Mutations in a minibinder against MazF

A lone tyrosine, the only aromatic residue of the site, sits on a strand of the mRNA interferase MazF from Micromonosporaceae. The rest of the site combines valines, prolines and a leucine with several arginines, mostly in loops.

Target sequence: MKRGEIWTIGSRTDLRYRVLVLSADSYNERSNASPFCAPIVRQRGVTELPPYAVALTEQDPITGVVVINRMRRLPASIGAERIGMVTGSSMARVTEAMHNLFEL

Starting binder, a helical protein of 81 residues: PLKFKNIDDATDFILKEAKKAFFKNFEIQKKSPKEQLDFAEAEAYKLYKQIAKDNNFSKSQLRFIWEMVENGLMDFVHEQQ

Co-folded model of the target and the binder:
Amino acid sequence: MKRGEIWTIGSRTDLRYRVLVLSADSYNERSNASPFCAPIVRQRGVTELPPYAVALTEQDPITGVVVINRMRRLPASIGAERIGMVTGSSMARVTEAMHNLFEL
Amino acid sequence: PLKFKNIDDATDFILKEAKKAFFKNFEIQKKSPKEQLDFAEAEAYKLYKQIAKDNNFSKSQLRFIWEMVENGLMDFVHEQQ
């Protein structure tokens, strides 16, 4: 798992969800690292985003909403499929949301 | 009456209670992951309906609560495997 990648978690078609990898590549490549990942939820007509949420665009590998304040550590071994890399502009908005969450 | 100041508190409450219901039902813990998710979602939906009635969340906020709940339950069921 590398920073900015979208991964599918779980191998079952009826129990899969997607995450965005947030932690740095230098951290992620360490033995026994558990990358910090934020869930990507379906937008489903959501027009008002809560704090620390970032909407992906049609230029990203998938659409959806990255929910930064629900990030958690995940073992890299549970990653089933690499979907792609978010755009630089999407990652910049994600980075801003992380700064807002942690910078008070 | 189930009142919450924000969507995150409502989401966390629903997830907490659905997980409690899951652990109290020994038979569901032996079922397939899909059956486990269906059970947990059914339990969560009861609370979601009550929270929608008891609070002034917008339609957009309610949809977002449910998406976060569903994601959290999928994550939870994966952890049980």

The structures and binding effects described here may be plausible, but all are computed rather than measured. Each variant is built on the incumbent, the best design so far, and compared with it. Mutations are always in the binder.

In which direction do Asp8Glu and Asn71Phe push binding? Asp8, in helix 1, bonds to the target's Asn69 and Arg70, while Asn71, in helix 4, rests against its Val41. The prediction is downward, so the starting design stays. Glu8 keeps both partners but loses a backbone hydrogen bond with Arg70, and Phe71 moves to target Tyr17 and Pro39. Either larger side chain may disturb the fit.

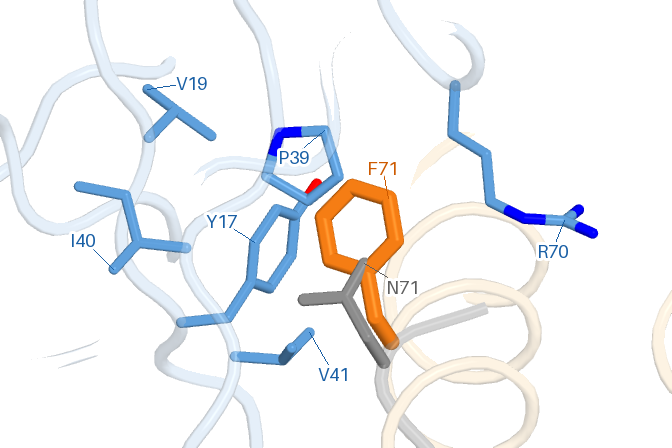
Asn71Phe is shown with the old side chain gray, the new one orange, and target residues including Tyr17, Pro39 and Val41 blue. In every panel, a dashed line is a polar contact in that particular model; only those that persist from model to model count as bonds in the text.

Would Leu37Tyr and Asp75Gln make the binder better? Leu37, in helix 3, touches target Leu15, and Asp75, in helix 4, forms a hydrogen bond with target Tyr17 and a salt bridge with Arg72. Probably, yes: predicted binding improves, and both mutations are carried forward. Tyr37 still meets Leu15, while Gln75 lies against Tyr17 and hydrogen-bonds to Arg72. The ring may cover the leucine better, or a longer, neutral side chain may suit position 75, but neither mutation can be credited alone.

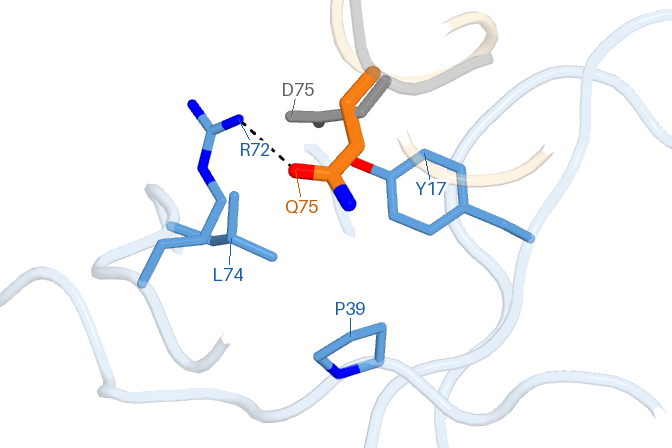
Asp75Gln is shown with target Tyr17, Pro39 and Arg72.

Imagine the incumbent with Ser60His and Val77Phe, both in helix 4. How would its affinity compare? Ser60 hydrogen-bonds to the target backbone at Thr47 and Glu48, and Val77 only grazes target Leu15. Predicted affinity is lower, and the variant is dropped. His60 leans on target Val46, Thr47 and Glu48 without those bonds, and Phe77 finds no lasting partner. Serine's small hydroxyl probably fits this loop better than a ring does.

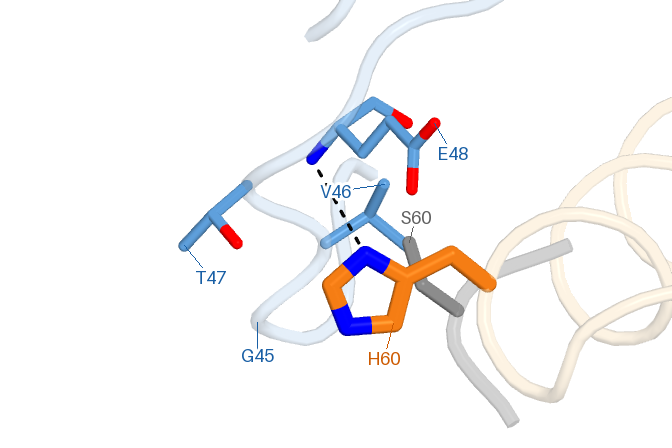
Ser60His is shown beside the target loop from Gly45 to Glu48.

Would I regret ordering Pro33Ala with Asn71Asp? Pro33, in helix 3, brushes target Leu15, and Asn71 touches target Val41. Not really, since predicted binding is about unchanged, though the incumbent stays. Ala33 remains marginal, while Asp71 meets target Pro39 and forms a salt bridge with Arg72. Aspartate is nearly the size of asparagine, which may be why it is tolerated.

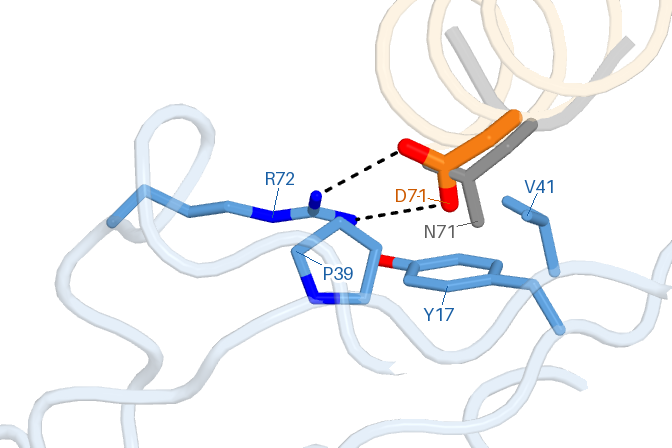
Asn71Asp is shown with target Tyr17, Pro39, Val41 and Arg72.

Which way do Glu67Asp and Asn71Phe move binding? Both original residues touch target Val41 from helix 4, and Glu67 also meets target Arg42 and pairs with Arg44. Predicted binding falls sharply, and neither mutation is kept. Asp67 forms salt bridges with both arginines, but Phe71 again shifts to target Tyr17 and Pro39, and binder Glu79 loses its bridge to target Arg72. A shorter acid and a bulkier neighbor may together unseat the helix.

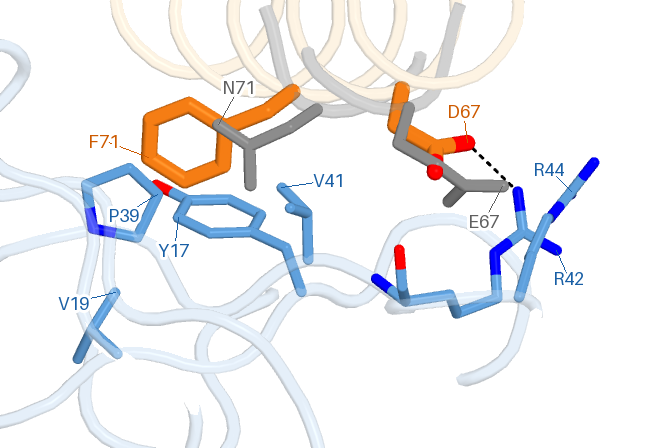
Glu67Asp and Asn71Phe are shown with target Tyr17, Pro39, Val41, Arg42 and Arg44.

Would Ser58Glu and Glu79Tyr improve the binder? Ser58, in a loop, hydrogen-bonds to target Glu48, and Glu79, in helix 4, pairs with target Arg72. Probably not: modelled binding is worse, so the incumbent stands. The binder sits differently, with neither new residue holding the target. An acid near Glu48 could be repelled, and tyrosine cannot replace the charge that Arg72 loses as a partner.

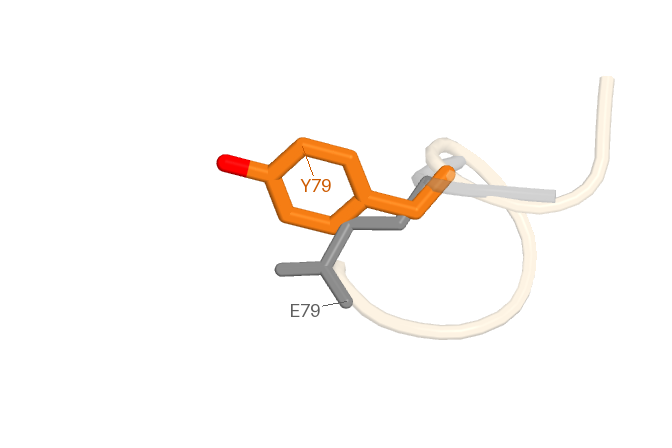
Glu79Tyr is shown with the old binder laid onto the new pose and no target residue near enough to draw.

Suppose a variant differs only by Phe26Lys and His78Ile. How would its affinity compare? Phe26, in helix 2, has no regular target partner. His78, in helix 4, touches target Gly10 and Tyr17 and hydrogen-bonds to the backbone of Leu15. Predicted affinity is higher, and this becomes the incumbent. Ile78 gives up the hydrogen bond but nestles among target Gly10, Leu15, Arg16 and Tyr17, while Lys26 stays off the interface. A better nonpolar fit at 78 is the likely reason, although an indirect effect of Lys26 cannot be excluded.

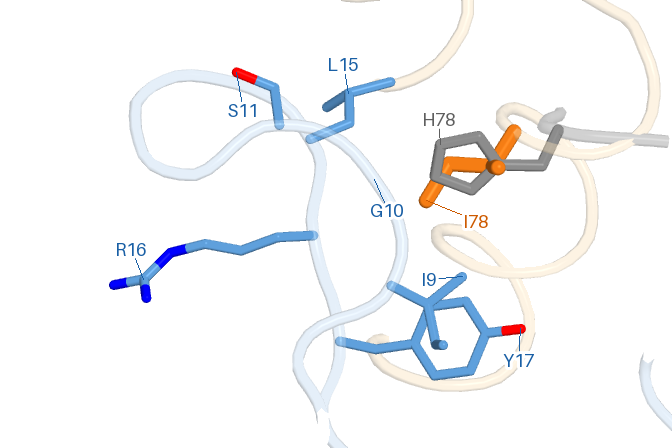
His78Ile is shown with target Gly10, Leu15, Arg16 and Tyr17.

Is Gln61Asp with Asn71Glu an order I would regret? Gln61, in helix 4, skims target Glu48, and Asn71 lies against target Val41. Probably, because predicted binding is far worse, and the pair is dropped. The binder takes another pose, in which Asp61 holds nothing and Glu71 bonds to target Tyr17, Arg70 and Arg72. The longer acid may pull the binder toward those arginines, or Asp61 may be repelled by Glu48.

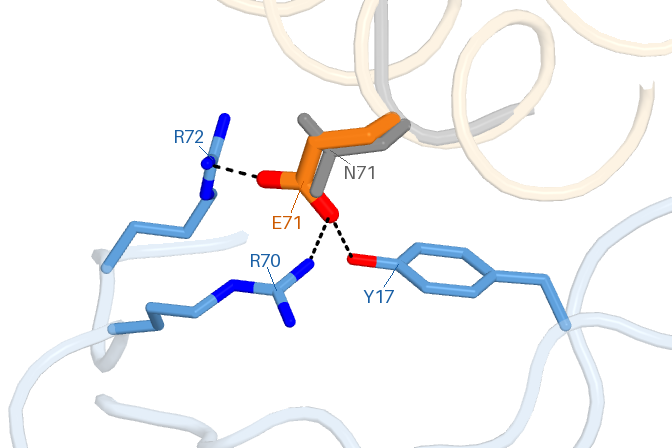
Asn71Glu is shown with target Tyr17, Arg70 and Arg72, the old binder laid onto the new pose.

In which direction do Ser60Asp and Asn71Met push binding? Ser60 bonds to the target backbone at Thr47 and Glu48, and Asn71 meets target Val41. Computed binding goes down, leaving the incumbent in place. Asp60 keeps the backbone bonds but brings its negative charge close to Glu48, while Met71 spreads across target Tyr17, Pro39 and Val41. Repulsion or crowding could outweigh the added contact.

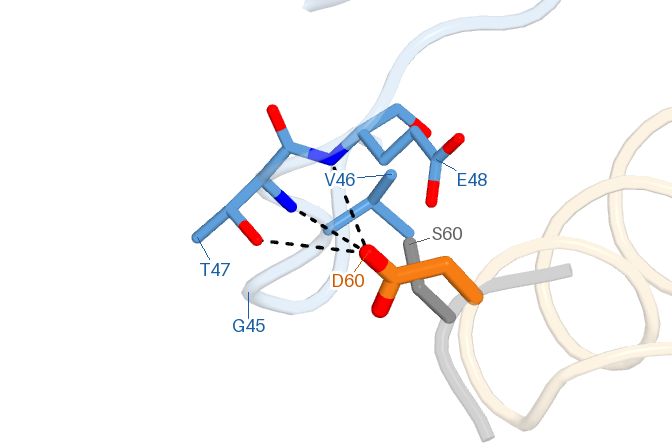
Ser60Asp is shown with target Val46, Thr47 and Glu48.

Would Asp12Pro and Glu79Val make a better binder? Asp12, in helix 1, forms a salt bridge with target Arg70, as Glu79 does with target Arg72. Probably not: it looks far worse in the prediction and is set aside. Both bridges vanish and the binder docks differently. Besides the lost charges, proline lacks a backbone amide hydrogen and may distort helix 1.

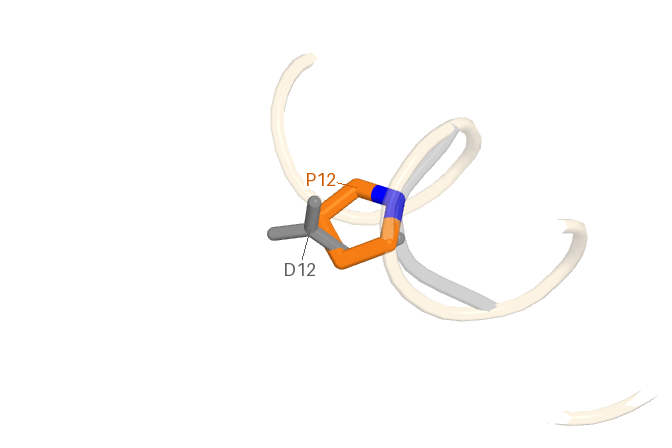
Asp12Pro is shown with the old binder laid onto the new pose and no target residue within drawing range.

Picture the incumbent with Asn71Trp and Met74Leu. How would its affinity compare? Asn71 touches target Val41, and Met74, a turn further along helix 4, covers target Leu15 and Tyr17. Expected affinity is much lower, so neither is retained. The new leucine keeps methionine's partners, and Trp71 reaches target residues including Tyr17, Val19, Pro39 and Arg72. However, the binder shifts, and its Ser60 loses the bonds to the target backbone. The large indole may act as a wedge.

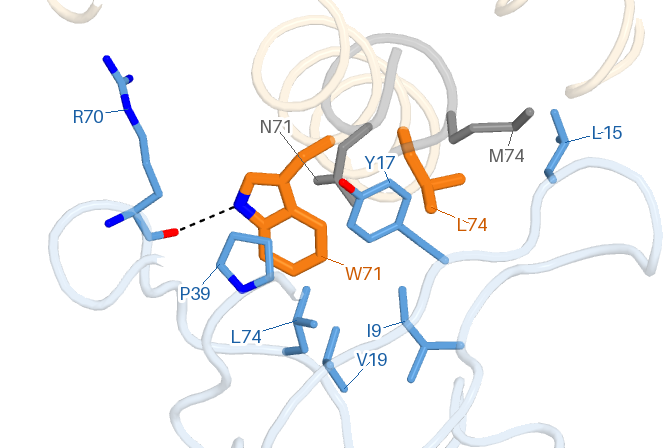
Asn71Trp and Met74Leu are shown with target Leu15, Tyr17, Val19, Pro39 and Arg70.

Would I regret ordering Ile51Val with Glu67Gln? Ile51, in helix 3, makes no lasting contact with the target, while Glu67 lies on target Val41 and forms salt bridges with Arg42 and Arg44. Not really: predicted binding is about the same, and the incumbent remains. Gln67 lies against the same residues without the bridges, suggesting that reach matters more than charge here.

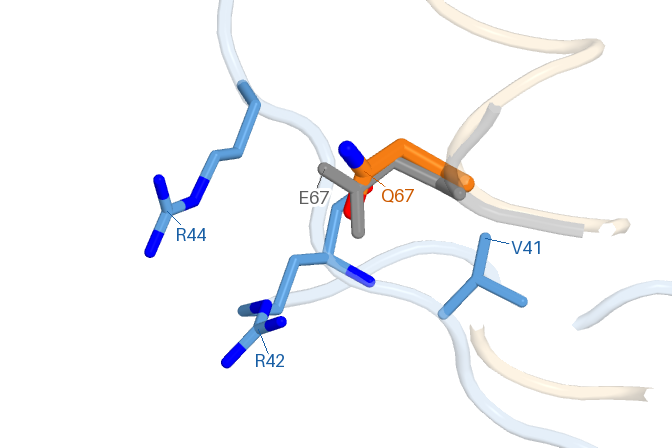
Glu67Gln is shown with target Val41, Arg42 and Arg44.

Where do Lys34His and Met68Leu take binding? Lys34, in helix 3, grazes target Asp14 and Leu15, and Met68, in helix 4, rests on target Arg70. Predicted binding stays roughly put, as does the incumbent. His34 remains peripheral, and Leu68 turns to target Val67. One modest contact may simply make up for another.

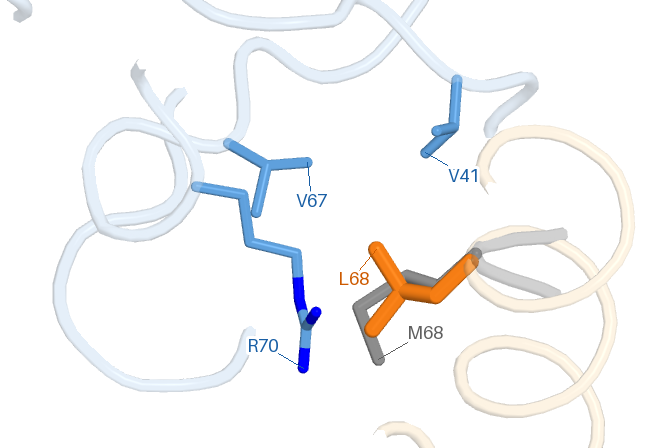
Met68Leu is shown with target Val41, Val67 and Arg70.

Would Asp8Glu and Ser60Glu help? Asp8 holds target Asn69 and Arg70, and Ser60 holds the target backbone at Thr47 and Glu48. Probably not: modelled binding is far worse, and both are discarded. Glu8 again loses the backbone hydrogen bond with Arg70, while Glu60 trades its bonds for contact with target Val46. Binder Lys19 also ends up near the like-charged target Arg72. Both positions seem to suit short side chains, though their effects cannot be separated.

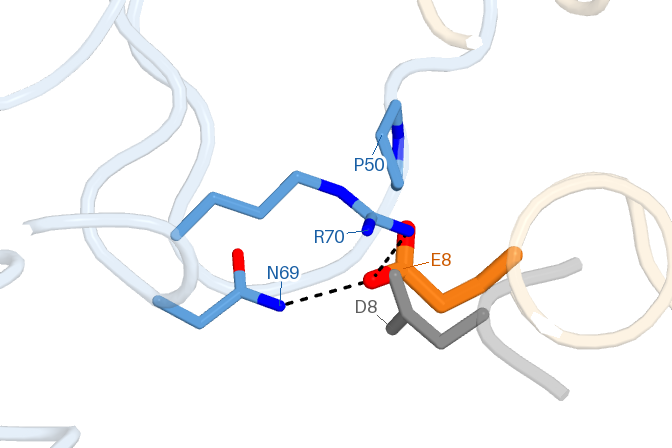
Asp8Glu is shown with target Pro50, Asn69 and Arg70.

Imagine changing only Ile7Tyr and Ile78Met. How would affinity compare? Ile7, in helix 1, touches target Pro50, and Ile78 sits among target Gly10, Leu15, Arg16 and Tyr17. It is predicted to be lower, so the incumbent holds. Tyr7 still meets Pro50, Met78 exchanges Arg16 for target Ile9, and binder Phe64 loses touch with target Val41. Compact, branched isoleucine may fit better at either position.

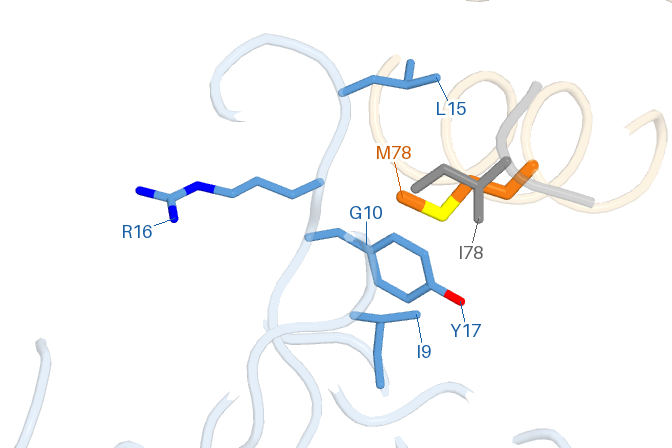
Ile78Met is shown with target Ile9, Gly10, Leu15, Arg16 and Tyr17.

Is Pro1Met with Phe64Ala something I would regret ordering? Pro1, at the binder's tip, does not engage the target, while Phe64, in helix 4, sits among target Val41, Val46, Pro50, Val65 and Val67. Probably, as predicted binding is far worse, and the variant is rejected. The binder can no longer be placed reliably, so its new contacts are unknown. Removing the ring from that hydrophobic patch is the likelier cause, though it is not tested alone.

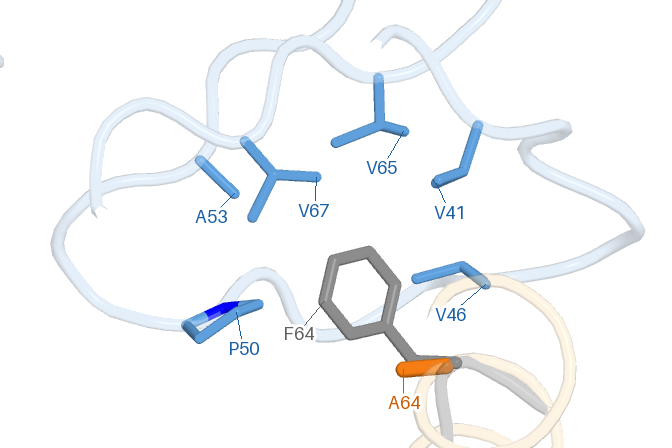
Phe64Ala is shown with target Val41, Val46, Pro50, Val65 and Val67, the variant laid onto the earlier design's pose.

Which way do Asn71Trp and Ile78Leu push binding? Asn71 meets target Val41, and Ile78 meets target Gly10, Leu15, Arg16 and Tyr17. The prediction is steeply downward, and neither is kept. Trp71 moves to target Tyr17 and Pro39, Leu78 loses Arg16, and binder Glu79 parts from target Arg72. Bulk at 71 is again a suspect, perhaps compounded by leucine's different branching.

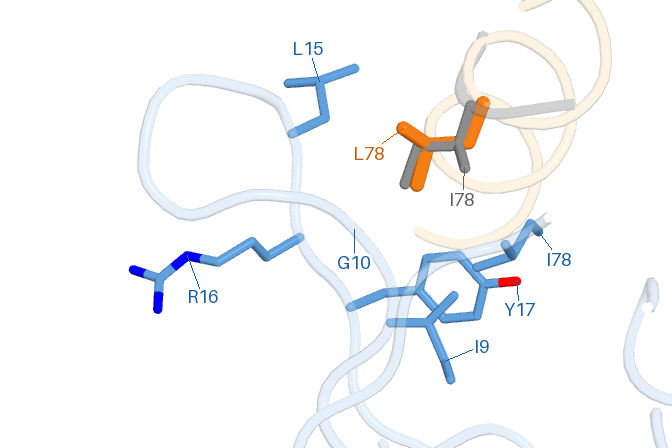
Ile78Leu is shown with target Gly10, Leu15, Arg16 and Tyr17.

Would Ile7Arg and Thr11Asp make the binder better? From helix 1, Ile7 leans on target Pro50 and Thr11 on target Arg70. Probably not: computed binding is far worse, and the incumbent stays. The binder settles in a different orientation, with neither new residue engaged. Charged groups may be poor substitutes at these close contacts, even an acid near Arg70.

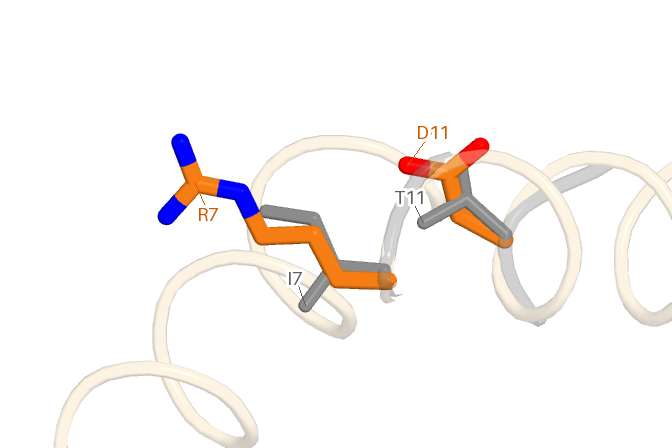
Ile7Arg and Thr11Asp are shown with the old binder laid onto the new pose and no target residue close enough to draw.

Consider the incumbent with Glu67Asp and Gln75Lys. How would its affinity compare? Glu67 spans target Val41, Arg42 and Arg44, while Gln75 touches target Tyr17 and hydrogen-bonds to Arg72. Predicted affinity is lower, and the pair is not adopted. Asp67 loses Arg42, Lys75 keeps only Tyr17, and binder Glu79 loses its salt bridge. Aspartate may be too short to lie along the arginines, and lysine's positive charge may be unwelcome beside Arg72.

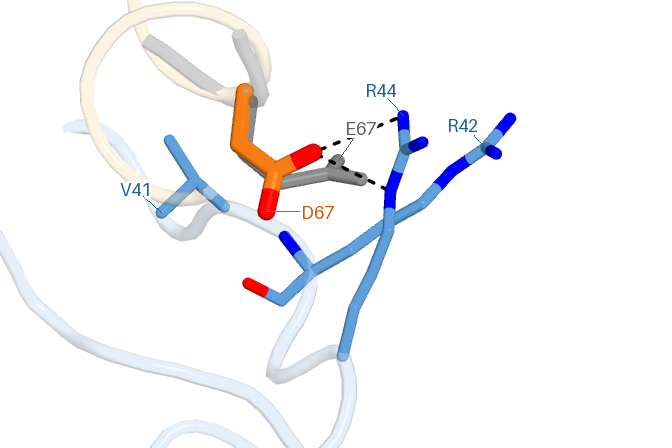
Glu67Asp is shown with target Val41, Arg42 and Arg44.

The best design overall carries Phe26Lys, Leu37Tyr, Asp75Gln and His78Ile. It is predicted to bind far better than the starting design, and its interface is modelled with confidence.

Final sequence: PLKFKNIDDATDFILKEAKKAFFKNKEIQKKSPKEQYDFAEAEAYKLYKQIAKDNNFSKSQLRFIWEMVENGLMQFVIEQQ

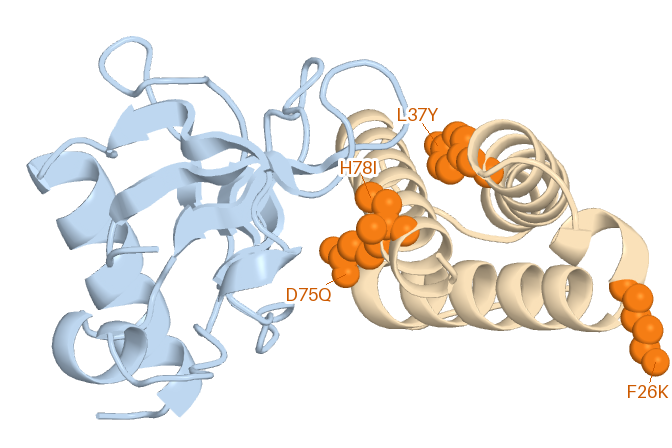
The final complex is shown with the target pale blue, the binder pale orange, and side chains that differ from the start as orange spheres.

The predictions favor a binder whose helix 4 carries most of the interface, with phenylalanine at 64 on the target's valine-rich patch and isoleucine at 78 beside target Leu15 and Tyr17. Binder Met74 and Tyr37 add nonpolar cover over that leucine. Position 71 appears to need a small residue, asparagine or aspartate, since every variant with something larger there fares worse. Position 67 suits the reach of glutamate or glutamine, and glutamine serves at 75.

Around this core, the predictions favor serine at 60 for the target's loop backbone, isoleucine at 7 against target Pro50, Asp8, Thr11 and Asp12 facing target Arg70, and Glu79 facing target Arg72. Binder positions 33, 34, 51 and 68 tolerate the substitutions tried. Because the mutations all come in pairs, each of these preferences is an inference. On that footing, the predictions argue against bulk at 71, losing the ring at 64, acids near target Glu48, positive charge near target Arg72, proline within helix 1, and removing the acids at 12 and 79.